Researcher: This site on a bacterial DUF6984 domain-containing protein mixes exposed hydrophobic side chains with acidic ones, so an antibody Fv has to cover greasy surface while accommodating charge.

The target sequence is: MEFNKRPLTDDEANLLKILLANKKPQYAQLQTYFSDSVITLDDGGMGSFLFFNEKNEEDNLKIIPISEYQFNDKDDVPVLATLYSYSDGRLYELDIWKVDFSPLLTYPNKK

The starting Fv is: VH: QVQLVQSGAEVKKPGASVKVSCKAFGYTFTSGRIHWVRQAPGQGLEWVGWINPQVGRTNYAQKFQGRVTMTRDTSISTAYMELSRLRSDDTAVYYCARGELGKRFLDIWGQGTMVTVSS VL: DIQMTQSPSSVSASVGDRVTIACRASESTIIYVNWYQQRPGKAPQLLIYANSYLHSGVPSRFSGSGSGTDFTLTINSLQPEDFATYYCQQFYGHQITFGGGTKLEIK

Predicted complex (target, then binder):
Amino acid sequence: MEFNKRPLTDDEANLLKILLANKKPQYAQLQTYFSDSVITLDDGGMGSFLFFNEKNEEDNLKIIPISEYQFNDKDDVPVLATLYSYSDGRLYELDIWKVDFSPLLTYPNKK
Amino acid sequence: QVQLVQSGAEVKKPGASVKVSCKAFGYTFTSGRIHWVRQAPGQGLEWVGWINPQVGRTNYAQKFQGRVTMTRDTSISTAYMELSRLRSDDTAVYYCARGELGKRFLDIWGQGTMVTVSS
Amino acid sequence: DIQMTQSPSSVSASVGDRVTIACRASESTIIYVNWYQQRPGKAPQLLIYANSYLHSGVPSRFSGSGSGTDFTLTINSLQPEDFATYYCQQFYGHQITFGGGTKLEIK
């Protein structure tokens, strides 16, 4: 199956920056790195994506939630952003979960 | 309309393997993960793992790591769970269930497949 | 892994009663909990998602609440078809854990 790769948007890059600045204490020493390209997940417009990884050798690495950021969308619906990495620090997924599953209307600007 | 249909009951001896199938109808198979959940007789629900059919990525509960393999065939909208080195305490009903991407619940469940492991 | 402790393990109640089932998470990282009903011999069915949202087709006598580590399912005005086992479920770190179940017996 062919994947539809794309670069991060400015809004996504800003959200990623927030998440990387707020890693959980147990992952403070984890050095992260990530692909230039991402794959949009079809989650109904909430905005989750995978960091592209053309190698499958990481299948044995655990996926861990290294940072979380909670905010309210423009419609006051709660949103939880979760940054996942492999155990070696390569980013795996930025998950955006809006509790009613409606499309994300706005990204957070700053903390 | 939206449903998951599982393969029939299996009787196996200890040490064997079993492969259960789960065919999706009425929705885009790659739009959600397929989870596997088992239930031993008289017991509660136990999550086994999921497969993301879009990319083939799997994620297993620690208890089953090394004994379970989940695969899929997107051309026939079918997911599979294979459990190896069976023992009597693997006797259970095995369910597949859909977890749509971005949703953290299992909204469509298969009918279950009874797997009996006995000498 | 996050453990979900469900109580009581069983309850007997009459038609028309109010029943409350509790679920407690071992860690405070869980934001939301889902609830399932399983009738005898049947697959589980989703009742409540994200603590308090009713799944499509679920009667309004079911409600959910809670936050942090403590969550409840309430069945108001119990009906004969509510005789079933109920499970809470968390989703965290791409892992799922179910509570041990609460068997609701009529009478």

Modeller: All structures and binding effects here are model predictions, and experiments might show something different. Numbering runs sequentially along each chain.

Researcher: What does light-chain p.Tyr32Ile/p.Gly93Asp do, in CDR-L1 and CDR-L3?

Modeller: It is predicted to bind worse, so the start remains the running best. Tyrosine spans target Trp97 and Val99, whereas isoleucine reaches only Trp97. The aspartate meets target Pro65, which light-chain Tyr92 releases. Either substitution could be responsible.

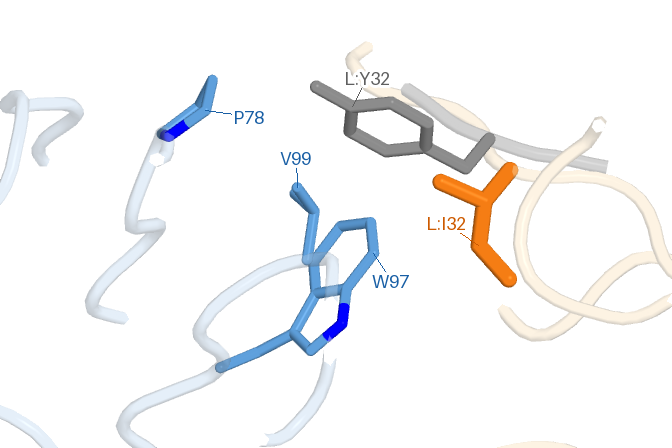
Light-chain p.Tyr32Ile near target Trp97 and Val99, with the old side chain gray, the new one orange and target residues blue. Each close-up shows one of several predicted models, with close polar atoms joined by dashes; the text counts only contacts that most of the models share.

Researcher: And heavy-chain p.Arg57Lys/p.Phe105Val, in CDR-H2 and CDR-H3?

Modeller: Predicted affinity rises, and this becomes the running best. Lysine keeps the hydrogen bonds to the backbone of target Asp59 and Leu61, while valine still touches target Phe101. Heavy-chain Arg33 gains a salt bridge to target Glu93, which may help, but neither substitution can take sole credit.

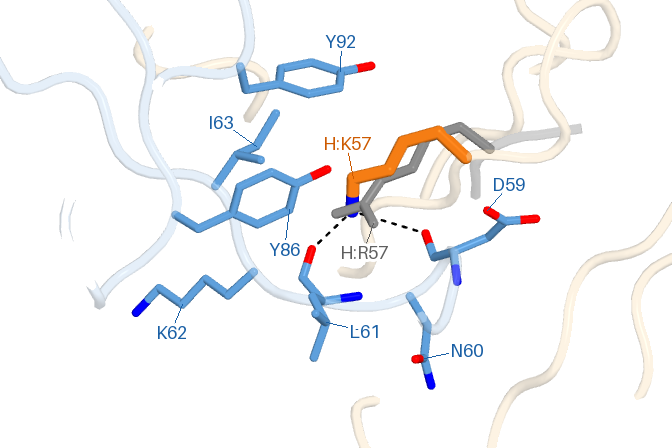
Heavy-chain p.Arg57Lys near target Asp59, Leu61, Ile63 and Tyr92.

Researcher: How about heavy-chain p.Gly56Ile with light-chain p.Tyr32Gly?

Modeller: That variant is far inferior by the score. Glycine gives up the ring's contacts with target Trp97 and Val99. In CDR-H2, isoleucine only grazes the target, and neighbouring heavy-chain Thr58 loses its hydrogen bonds to target Asp59.

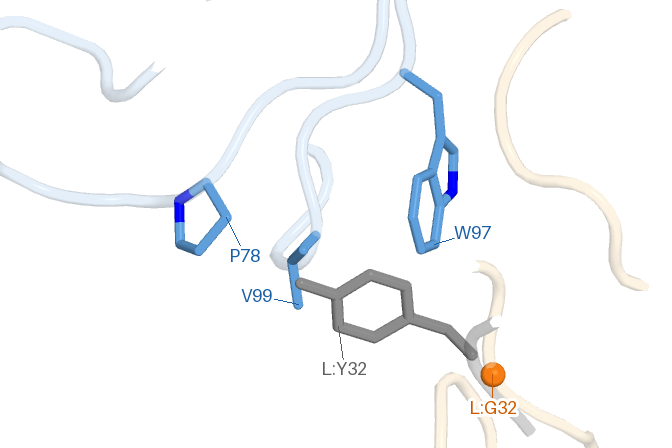
Light-chain p.Tyr32Gly near target Trp97 and Val99.

Researcher: What about a charge reversal in CDR-H3, heavy-chain p.Glu100Lys?

Modeller: Predicted affinity rises sharply, making this the running best. Glutamate has no stable contact, whereas lysine lies against target Phe101, and heavy-chain Gln54 gains a hydrogen bond to the backbone of target Thr40. Both the added packing and the loss of a negative charge plausibly suit this acidic site.

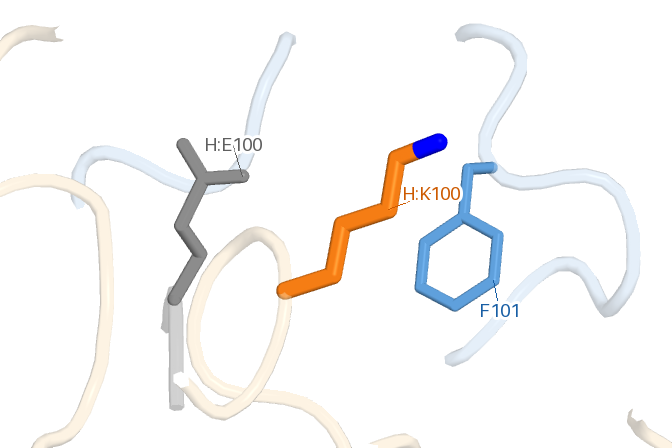
Heavy-chain p.Glu100Lys beside target Phe101.

Researcher: What follows from heavy-chain p.Val55Ser with light-chain p.Tyr32His?

Modeller: The pair is predicted to be strongly deleterious. Serine loses valine's hydrophobic contacts with target Phe3 and Leu50. Tyrosine, in the running best, hydrogen-bonds to target Gln70 and covers Leu80, Trp97 and Val99; histidine retains only Trp97.

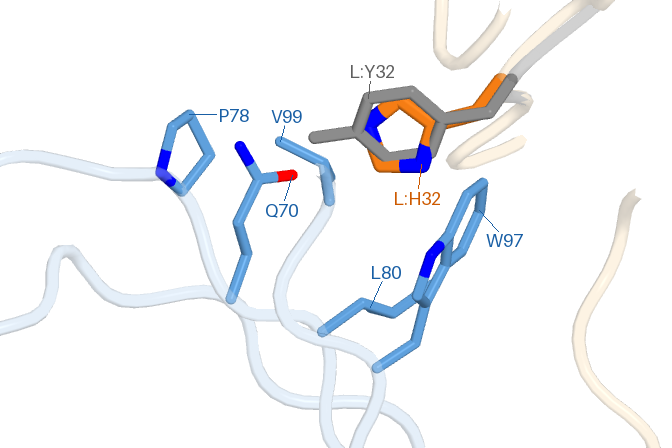
Light-chain p.Tyr32His near target Gln70, Leu80 and Trp97.

Researcher: And the reversion heavy-chain p.Lys57Arg?

Modeller: It is predicted to be neutral, so lysine stays. Arginine keeps contact with target Tyr92, adding Ile63 and a hydrogen bond to the Asp59 backbone. Extra contacts need not improve the prediction.

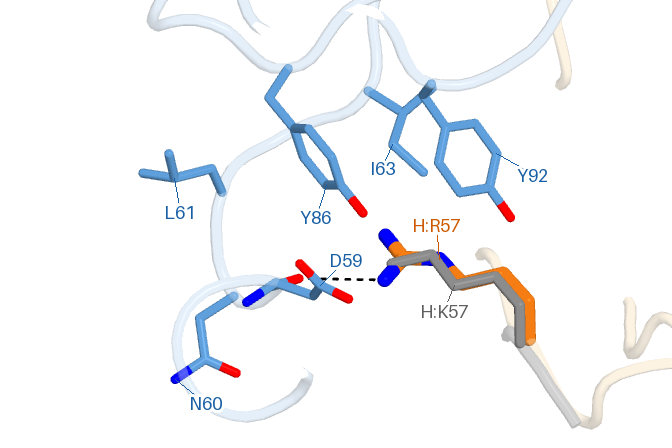
Heavy-chain p.Lys57Arg near target Asp59, Ile63 and Tyr92.

Researcher: How does light-chain p.Tyr92Gln/p.Gly93Phe fare in CDR-L3?

Modeller: Predicted affinity falls. Glutamine trades tyrosine's hydrogen bond to target Lys24 for bonds to Glu68 and Tyr84, while phenylalanine takes over the contact with target Pro65. Packing lost elsewhere, on target Asp43 and Leu80, may contribute.

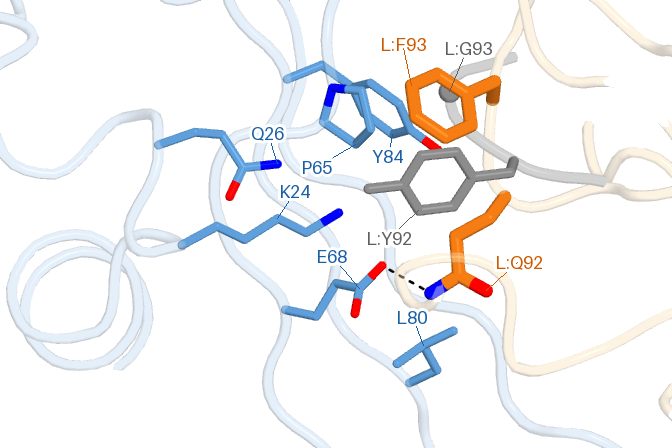
Light-chain p.Tyr92Gln/p.Gly93Phe near target Lys24, Pro65, Glu68 and Tyr84.

Researcher: And heavy-chain p.Lys100Arg/p.Leu101Thr, in CDR-H3?

Modeller: This is inferior by the score. Arginine preserves the contact with target Phe101. Leucine, however, spans target Asp43, Gly44, Met46 and Phe101, and the shorter threonine reaches only Met46. Reduced coverage is a plausible cause, though it is not isolated.

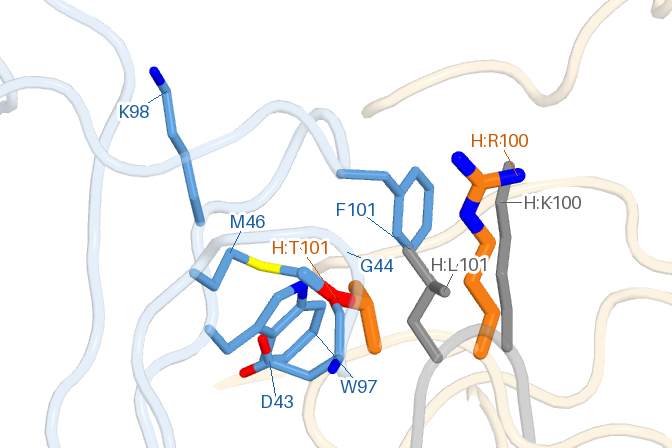
Heavy-chain p.Lys100Arg/p.Leu101Thr near target Asp43, Met46 and Phe101.

Researcher: What does heavy-chain p.Leu101Glu do alone?

Modeller: Predicted affinity is about unchanged, and leucine stays. Glutamate still reaches target Asp43, Met46 and Phe101, though its charge sits near Asp42. A new salt bridge from heavy-chain Arg104 to target Asp95 may offset that repulsion.

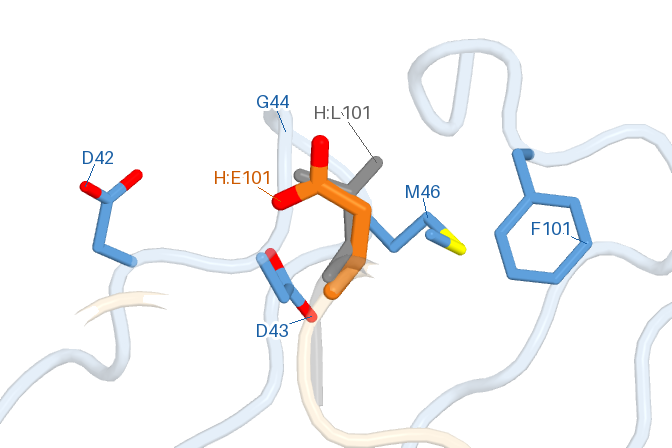
Heavy-chain p.Leu101Glu near target Asp42, Met46 and Phe101.

Researcher: What about heavy-chain p.Thr28Asn/p.Lys103Arg, in CDR-H1 and CDR-H3?

Modeller: It is predicted to bind far worse. Asparagine adds a hydrogen bond to target Asp42. Arginine keeps lysine's salt bridges to target Asp43 and Asp95, but loses close packing against Asp43 and Met46. These modest changes hardly explain so large a drop.

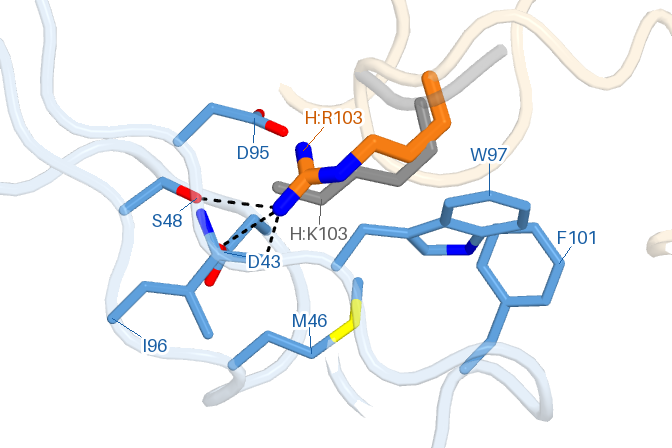
Heavy-chain p.Lys103Arg near target Asp43, Met46 and Asp95.

Researcher: And heavy-chain p.Gln54Phe/p.Lys100Val?

Modeller: Predicted affinity falls steeply. Phenylalanine cannot make glutamine's hydrogen bonds to the backbone of target Thr40 and Asp42, and rests against Met1 and Phe3 instead. Valine loses target Phe101, as does neighbouring heavy-chain Leu101, so both loops are disturbed.

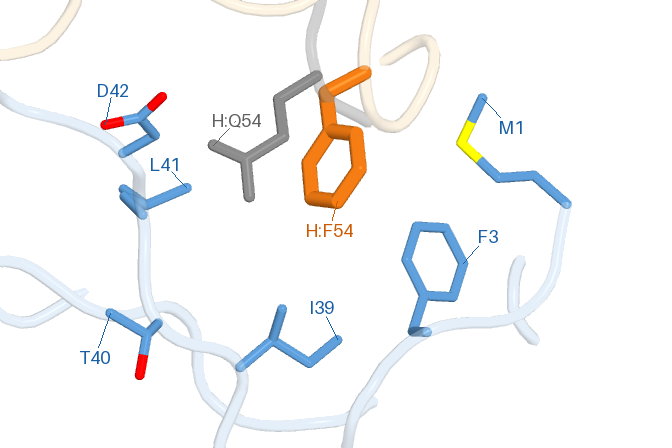
Heavy-chain p.Gln54Phe near target Met1, Phe3, Thr40 and Asp42.

Researcher: How does heavy-chain p.Ser31Asp/p.Arg104Val compare?

Modeller: It is about level by the score and is not kept. The CDR-H1 aspartate brings like charge near target Asp42, and valine loses arginine's contact with target Trp97. Heavy-chain Val105 now touches that tryptophan, perhaps compensating.

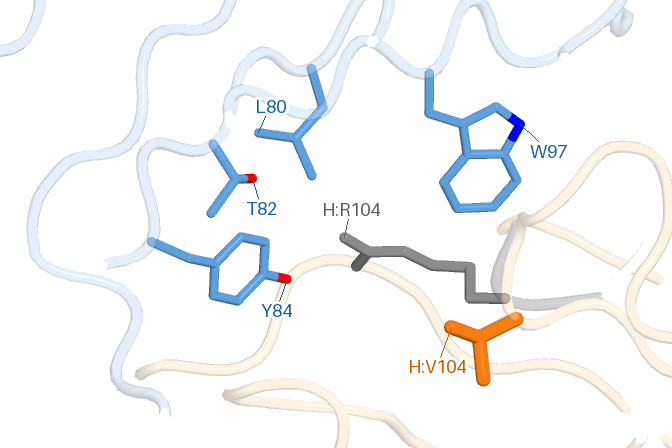
Heavy-chain p.Arg104Val near target Tyr84 and Trp97.

Researcher: What happens with light-chain p.Ala50Val/p.Gly93His?

Modeller: Together they are predicted to be strongly deleterious. In CDR-L2, valine touches target Trp97 as alanine does, while histidine settles against target Pro65. Light-chain Tyr32 loses target Val99, and light-chain Ile30 loses target Leu80, suggesting that added bulk shifts the fit.

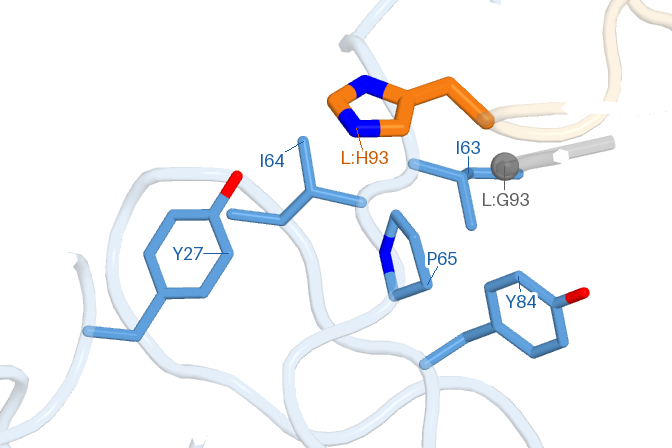
Light-chain p.Gly93His near target Ile63, Pro65 and Tyr84.

Researcher: And heavy-chain p.Lys57Tyr with light-chain p.Tyr92Val?

Modeller: The combination is predicted to be neutral, leaving the running best unchanged. The new tyrosine adds contact with target Leu50, while valine loses the hydrogen bond to target Lys24 and only brushes Pro65. Gain and loss may cancel.

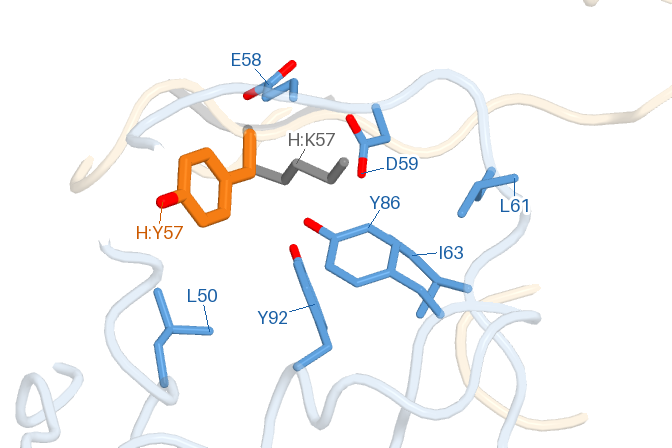
Heavy-chain p.Lys57Tyr near target Leu50 and Tyr92.

Researcher: What does light-chain p.Tyr32Leu do by itself?

Modeller: It is predicted to bind worse. Leucine keeps target Trp97 but loses Leu80, Val99 and the hydrogen bond to Gln70. This single substitution suggests that hydrophobicity alone cannot replace tyrosine's broad ring and hydroxyl.

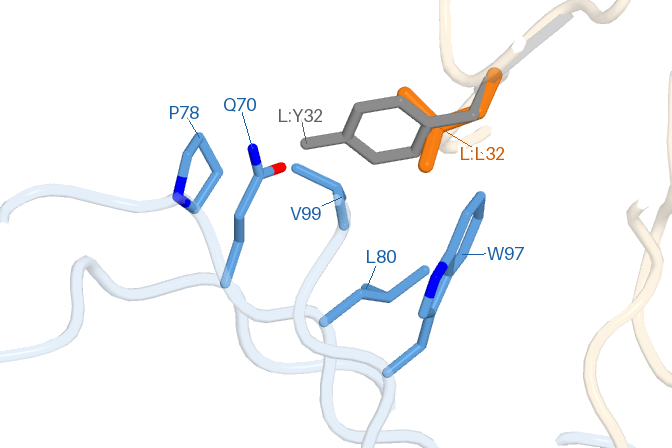
Light-chain p.Tyr32Leu near target Gln70, Trp97 and Val99.

Researcher: How about heavy-chain p.Lys57Phe/p.Val105Tyr?

Modeller: By the score, it is far inferior. Phenylalanine touches target Leu50 and Tyr92, and tyrosine keeps valine's contact with target Phe101. However, heavy-chain Gln54 loses its hold on target Leu41 and Asp42, so the larger rings may displace other contacts.

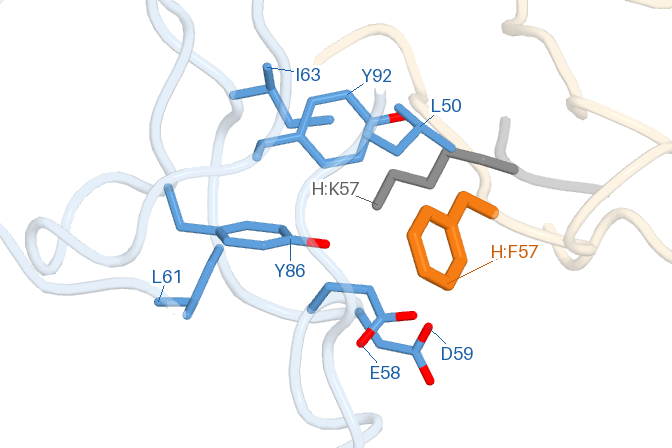
Heavy-chain p.Lys57Phe near target Leu50 and Tyr92.

Researcher: And heavy-chain p.Lys57Arg/p.Lys103Pro?

Modeller: This is predicted to bind better and becomes the running best. Arginine forms a salt bridge with target Glu57. Proline gives up all of lysine's steady contacts, including salt bridges to target Asp43 and Asp95, while heavy-chain Arg104 picks up the latter. Since the arginine alone is predicted to be neutral, proline seems to matter, at least in this pairing. It might stiffen CDR-H3, but the contacts do not readily explain the gain.

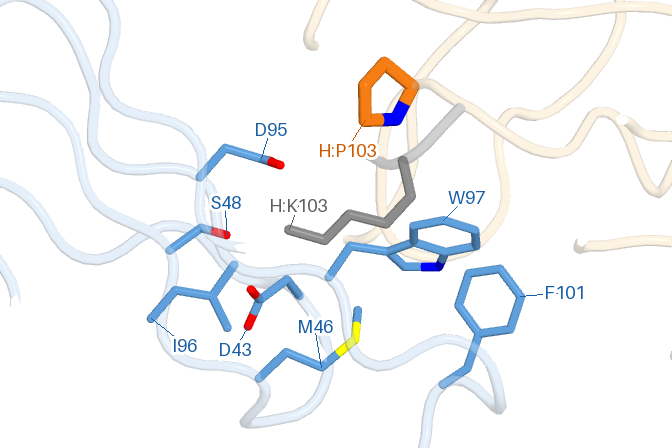
Heavy-chain p.Lys103Pro near target Asp43, Asp95 and Trp97.

Researcher: What about light-chain p.Tyr32Trp/p.Gly93Trp?

Modeller: Predicted affinity falls. The CDR-L1 tryptophan covers target Gln70, Leu80, Trp97 and Val99 but lacks tyrosine's hydrogen bond. The other meets target Ile64 and Pro65, while light-chain Tyr92 loses that proline. Either exchange could outweigh the extra surface.

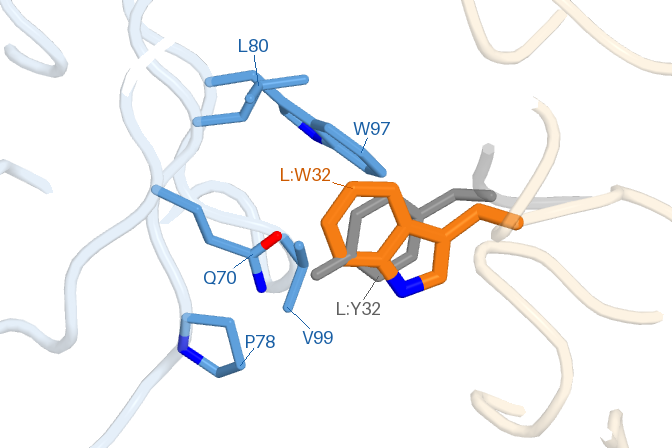
Light-chain p.Tyr32Trp near target Gln70, Leu80, Trp97 and Val99.

Researcher: Which variant is best overall?

Modeller: The one carrying heavy-chain p.Glu100Lys/p.Lys103Pro/p.Phe105Val, which is predicted to bind far better than the start. Heavy-chain position 57 is back to arginine, and the light chain is unchanged.

Its sequence is: VH: QVQLVQSGAEVKKPGASVKVSCKAFGYTFTSGRIHWVRQAPGQGLEWVGWINPQVGRTNYAQKFQGRVTMTRDTSISTAYMELSRLRSDDTAVYYCARGKLGPRVLDIWGQGTMVTVSS VL: DIQMTQSPSSVSASVGDRVTIACRASESTIIYVNWYQQRPGKAPQLLIYANSYLHSGVPSRFSGSGSGTDFTLTINSLQPEDFATYYCQQFYGHQITFGGGTKLEIK

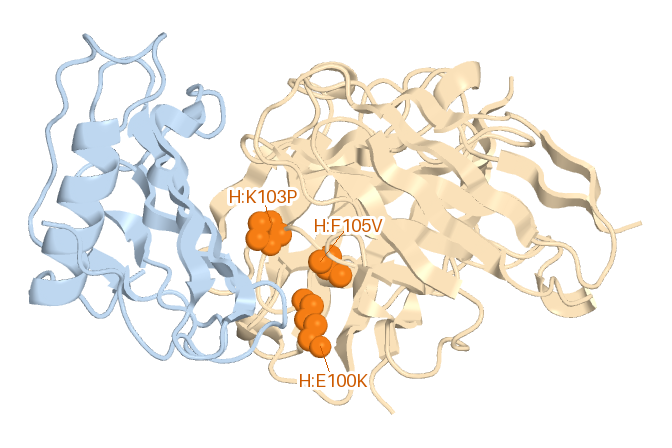
The final complex, with the target pale blue, the binder pale orange and side chains that differ from the start as orange spheres.

Researcher: What does this target want from a binder?

Modeller: The predictions favor covering target Trp97, Val99 and Phe101. Light-chain position 32 suits tyrosine, which spans the first two and hydrogen-bonds to target Gln70. Around target Phe101, they favor heavy-chain Lys100 over glutamate, a side chain with leucine's reach at 101, and Val105 and Pro103, both supported only in combinations.

At the edges, they favor a hydrogen-bonding heavy-chain Gln54 and a hydrophobic heavy-chain Val55, again on paired evidence. Heavy-chain Arg57 and Arg104 pair with target Glu57 and Asp95, although both positions appear to tolerate some change.

The predictions argue against replacing light-chain Tyr32, and against enlarging light-chain Gly93, since every pairing that does so is inferior by the score. They also disfavor bulk that gains a local contact while costing neighbouring residues their packing and hydrogen bonds.